# Point mutations in a nanobody against a bacterial antibiotic biosynthesis monooxygenase

A phenylalanine marked the site on this target, a bacterial antibiotic biosynthesis monooxygenase. It lay on a helix, within a surface of helices and loops that also bore several glutamates.

Target sequence: MIERQWKGTAHLSEADRYVAHLLEETFPQLKKIPGFSKATILRRETPAGVEFQVVTVWESLEAVKKFAGEGYDEAVVPEVVREMMVDYDETVVHYEIVREVHHA

Starting nanobody (VHH) sequence: QVQLQESGGGLVQAGGSLKLSCTASGLNSNFNYLGWFRQIARKKREFVASISWDGSETNYLDSVKGRFIISRDDAKNTLYLQMNSLKPEDTAVYYCAALRGNLDPARAHFYNYWGQGTQVTVSS

Residues were numbered sequentially along each chain, not by an antibody scheme. The starting binder met that phenylalanine, F67, through N102 and L103, and CDR3 supplied most of the interface. All structures and effects were computed, not measured, with each effect taken from a comparison of how modelled interfaces scored. Every mutant was made from the running best and judged against it.

## N30->S

Predicted affinity fell sharply with N30->S. In CDR1, N30 had hydrogen bonded to the backbone of target G71, whereas the mutant could not be placed reliably on the target. The shorter serine may have failed to reach that loop, though this could not be checked without a dependable pose.

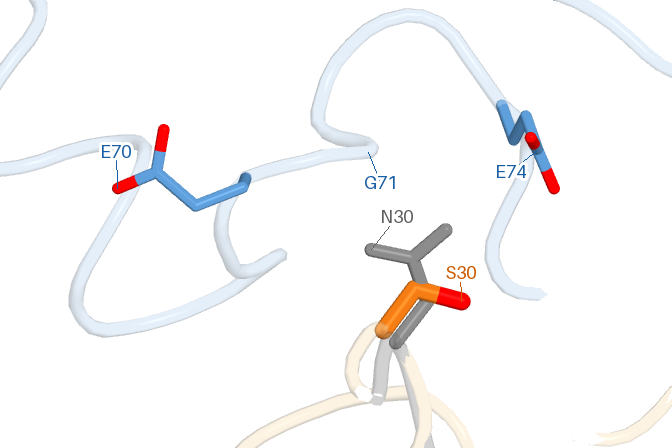
N30->S near target E70, G71 and E74, with the old side chain in gray, the new one in orange and target residues in blue. Dashes in these pictures mark polar contacts in a single prediction; a bond that most other predictions lack is treated as absent in the text.

## N112->S

N112->S scored far above the starting design and became the running best. In CDR3, N112 had hydrogen bonded to the backbone of target V77 and, through its own backbone, to target R82. Serine kept only the R82 bond. Losing a bond did not explain the gain, but a smaller side chain may have fitted more easily there.

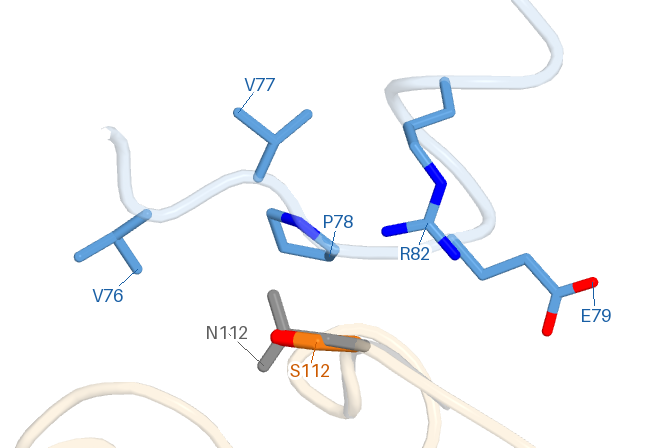
N112->S beside target V76, V77, P78, E79 and R82.

## L103->Y

Predicted binding was stronger with L103->Y, which was carried forward. The CDR3 leucine had rested against target Q29 and F67. Tyrosine retained both and reached T26 and V76, while binder F110 gave up its contact with T26. The broader aromatic ring probably covered this uncharged patch more fully.

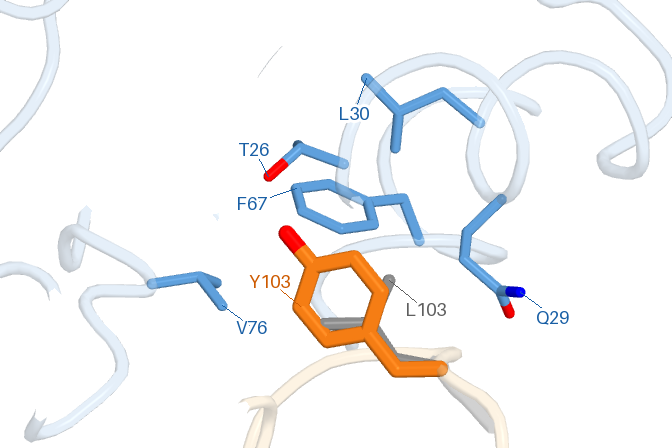
L103->Y among target T26, Q29, L30, F67 and V76.

## S112->N

The reversion S112->N was predicted to be very harmful. Asparagine regained the hydrogen bond to the backbone of target V77 and preserved the one to R82. Serine was thus favored with either leucine or tyrosine at binder position 103, and an extra hydrogen bond was no guarantee of a better interface.

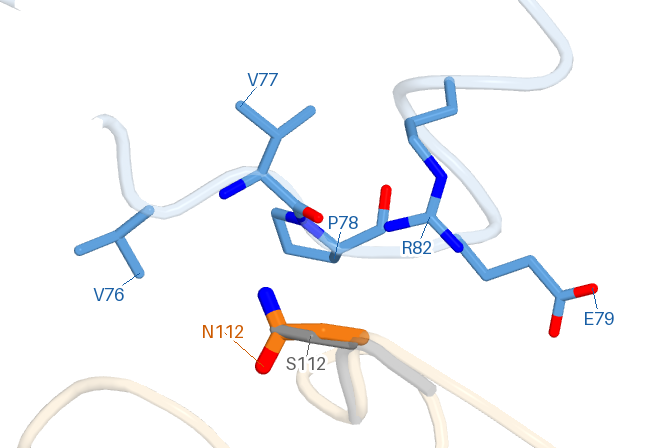
S112->N beside target V76, V77, P78, E79 and R82.

## Y103->R

Y103->R scored far below the running best. Tyrosine had lain across target T26, Q29, F67 and V76, but arginine yielded no trustworthy pose. A flexible, charged side chain was probably a poor substitute for a ring on this partly hydrophobic surface.

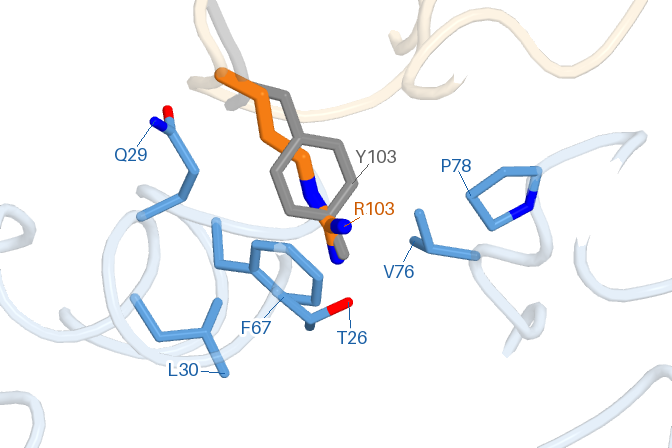
Y103->R laid onto the earlier design's pose, with target T26, Q29, L30, F67, V76 and P78.

## Y113->H

Predicted affinity fell with Y113->H. This CDR3 tyrosine had only grazed target R82, and histidine did the same, so the contacts left the decline unexplained.

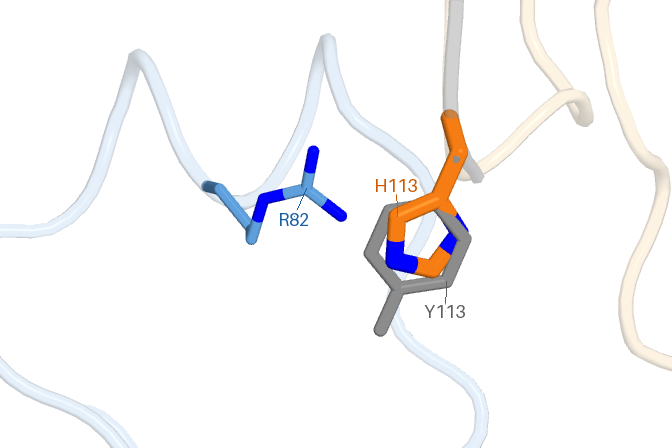
Y113->H next to target R82.

## Y113->R

Y113->R weakened predicted binding. Where tyrosine had brushed target R82, arginine brought a second positive charge close to it. Hydrogen bonds from binder N30 to the backbone of target E70 and from framework W114 to target E79 also disappeared. Repulsion may have contributed, although the histidine result suggested that losing tyrosine was itself costly.

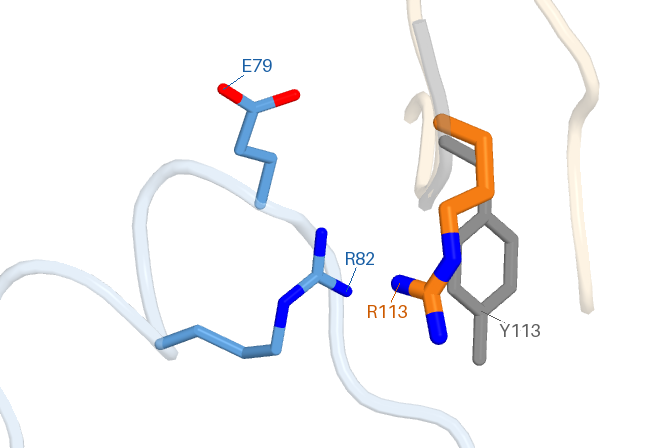
Y113->R with target E79 and R82.

## S112->F

With S112->F, predicted affinity dropped steeply. Serine had been joined to target R82 by a backbone hydrogen bond, and the mutant gave no reliable complex. Together with the asparagine results, this suggested little room for a larger side chain.

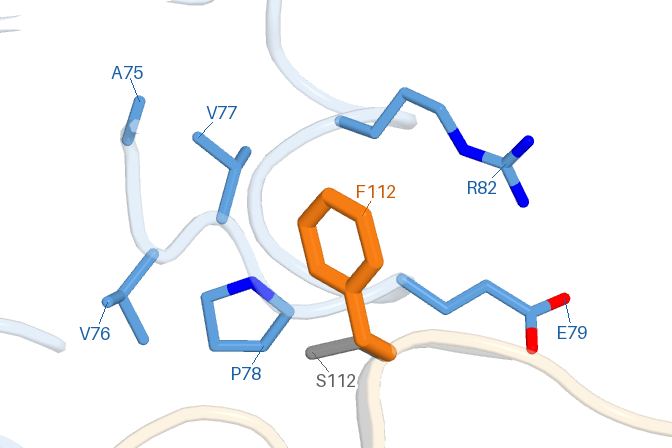
S112->F beside target A75, V76, V77, P78, E79 and R82.

## R100->F

Predicted binding was much weaker with R100->F. In the running best, this CDR3 arginine formed a salt bridge with target E74, hydrogen bonded to the backbones of A68 and G71, and leaned on V76. Phenylalanine lay against E74 and V76 but could supply neither charge nor side-chain hydrogen bonds, which probably accounted for the loss.

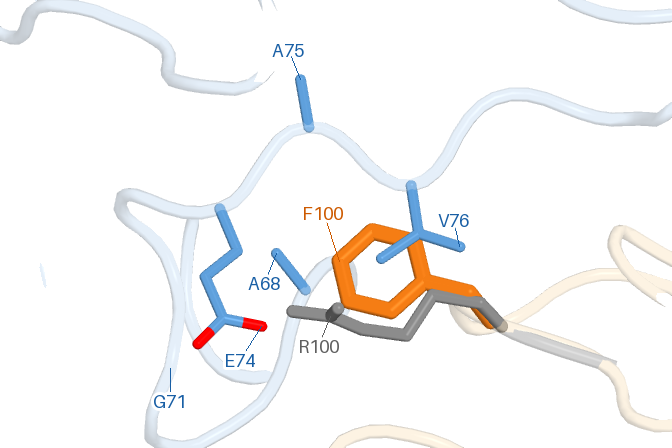
R100->F with target A68, G71, E74, A75 and V76.

## Y113->E

Y113->E scored well below the running best. Glutamate turned a glancing contact with target R82 into a salt bridge, while binder N30 lost its hydrogen bond to the backbone of target E70. Charge pairing was therefore not enough. Since all three replacements fared worse, the tyrosine ring may have supported the binder's own loop in a way the contacts did not show.

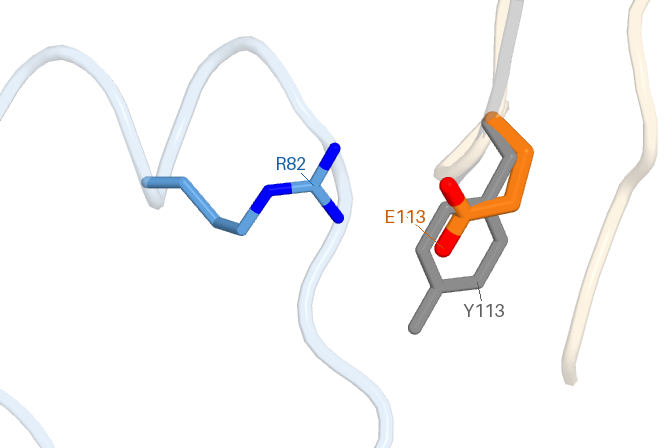
Y113->E next to target R82.

## H109->V

Predicted affinity rose with H109->V, and this mutant became the running best. The CDR3 histidine had hydrogen bonded to target E25, whereas valine made a nonpolar contact with it. Binder W114 also lost its hydrogen bond to target E79. A compact side chain may have suited this helix surface better than an exposed polar bond, which competes with water.

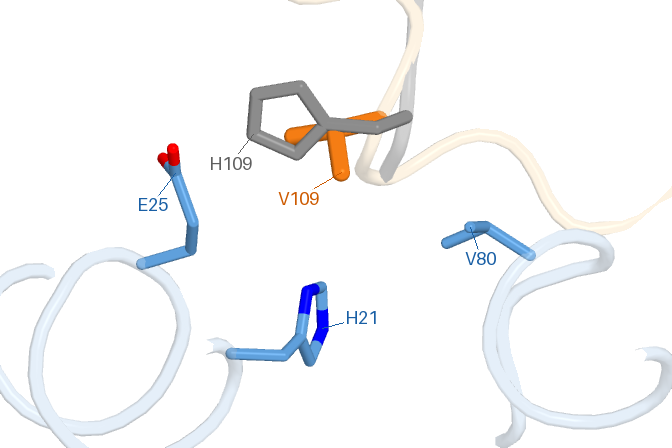
H109->V with target H21, E25 and V80.

## Y111->W

Y111->W was predicted to be harmless but brought no clear gain, so tyrosine was retained. Both residues formed the same backbone-to-backbone hydrogen bond from CDR3 to target E79. Such a bond does not involve the side chain, which plausibly explained the tolerance.

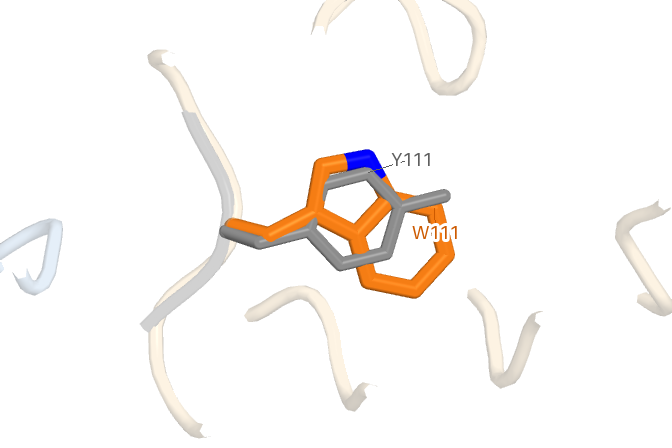
Y111->W, with no target residue close enough to be drawn.

## R100->K

R100->K scored about level with the running best and was not adopted. Lysine kept the salt bridge to target E74 and rested against that residue. It lost arginine's V76 contact and exchanged the bonds to the A68 and G71 backbones for one to the A75 backbone. Binder N30 gained packing against target G71 and a hydrogen bond to E74. Set beside the phenylalanine result, this suggested that positive charge mattered more than the exact bonding pattern.

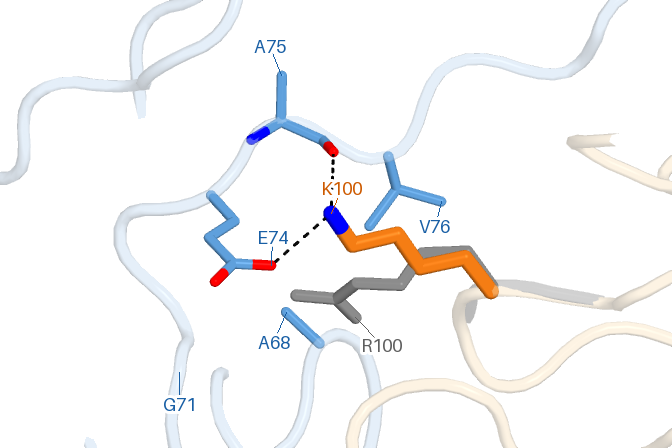
R100->K with target A68, G71, E74, A75 and V76.

## F110->W

Predicted binding weakened greatly with F110->W. The CDR3 phenylalanine had sat against target E25 and Q29, and tryptophan added H21 and T26, while binder W114 recovered its hydrogen bond to E79. However, binder Y103 lost target T26 and V76, and binder D104 lost its backbone hydrogen bond to Q29. The larger ring appeared to gain its contacts by displacing its neighbors.

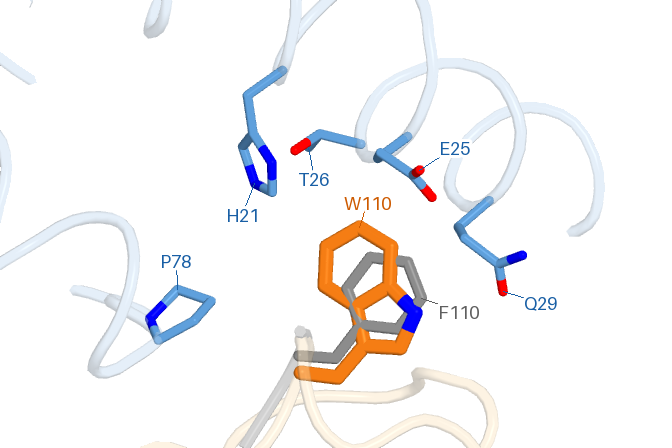
F110->W with target H21, E25, T26, Q29 and P78.

## Y103->R with V109 present

Y103->R was predicted to be strongly harmful in this background too. This time a pose was obtained, in which arginine touched target Q29 and F67 but lacked tyrosine's contacts with T26 and V76. Binder W114 regained its hydrogen bond to E79, without rescuing the mutant. Both the narrower coverage and the charge probably counted against arginine.

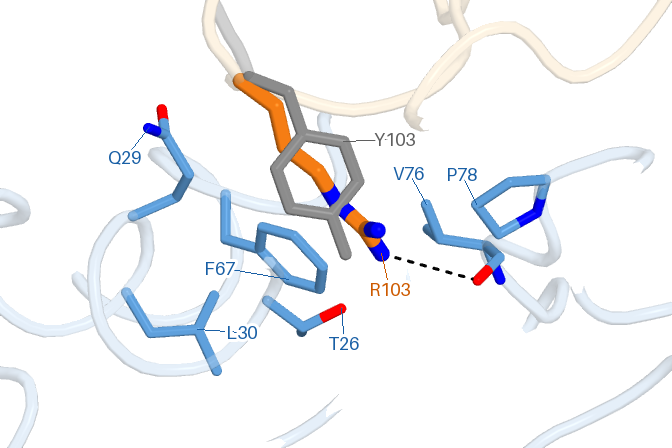
Y103->R among target T26, Q29, L30, F67, V76 and P78.

## R107->Q

Predicted affinity was essentially unchanged by R107->Q, and arginine stayed. Its salt bridge from CDR3 to target E25 vanished, and glutamine made no consistent contact with the target. That bridge therefore seemed to contribute little, perhaps because water solvated both charges well.

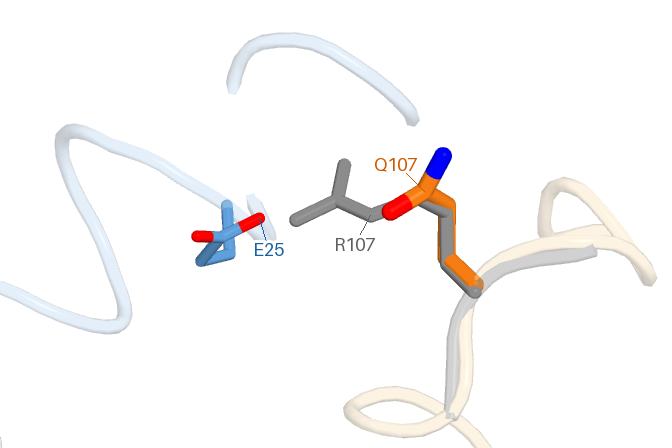
R107->Q with target E25.

## G101->M

G101->M scored far below the running best. The CDR3 glycine had skimmed target F67 and V76, and methionine left the binder without a dependable pose. There may have been no space for a side chain, or the loop may have needed glycine's backbone flexibility.

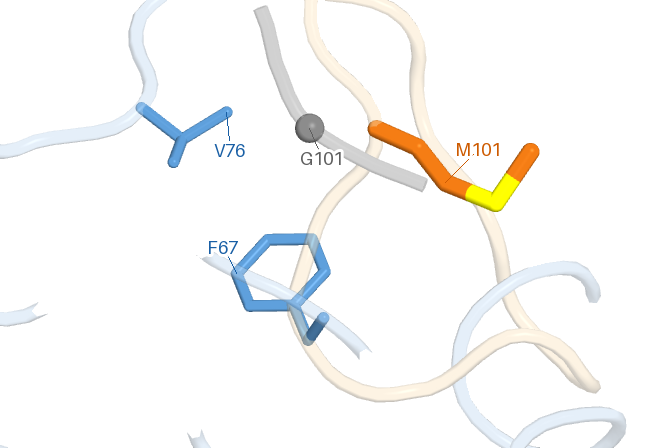
G101->M laid onto the earlier design's pose, with target F67 and V76.

## The final design

The overall best carried L103->Y, H109->V and N112->S. It scored far above the starting design, and its interface was predicted with confidence.

Final sequence: QVQLQESGGGLVQAGGSLKLSCTASGLNSNFNYLGWFRQIARKKREFVASISWDGSETNYLDSVKGRFIISRDDAKNTLYLQMNSLKPEDTAVYYCAALRGNYDPARAVFYSYWGQGTQVTVSS

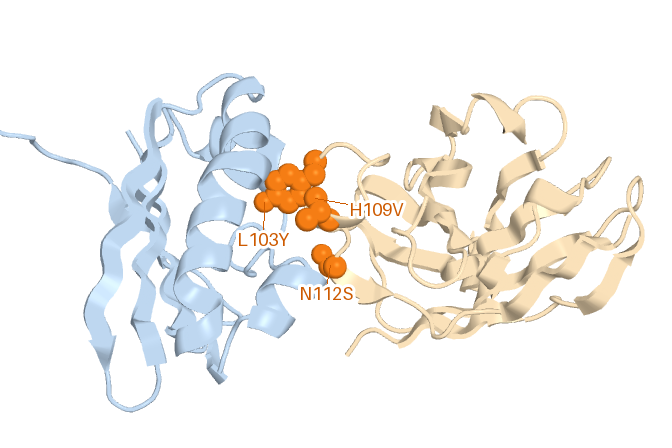
The whole final complex, with the target in pale blue, the binder in pale orange and side chains differing from the start as orange spheres.

## What the predictions favored for this target

The predictions favored an interface carried by CDR3. At binder position 103, tyrosine was preferred, spanning target T26, Q29, F67 and V76. Position 100 called for a positive side chain, arginine or lysine, facing target E74. Small residues were favored at 101 (glycine) and 112 (serine), valine at 109 and phenylalanine at 110 against the E25 helix, and tyrosine at 113 beside target R82. In CDR1, asparagine was preferred at 30, reaching the target's G71 loop.

Binder N102, D104 and W114 also held contacts but were never varied. Position 111 accepted tryptophan, and 107 accepted glutamine.

The changes to avoid were added bulk at 101, 110 or 112, arginine at 103, loss of charge at 100, serine at 30, and histidine or either charge at 113. A new hydrogen bond or salt bridge did not by itself raise predicted affinity, and a larger ring was favored only where it left the neighboring contacts largely intact.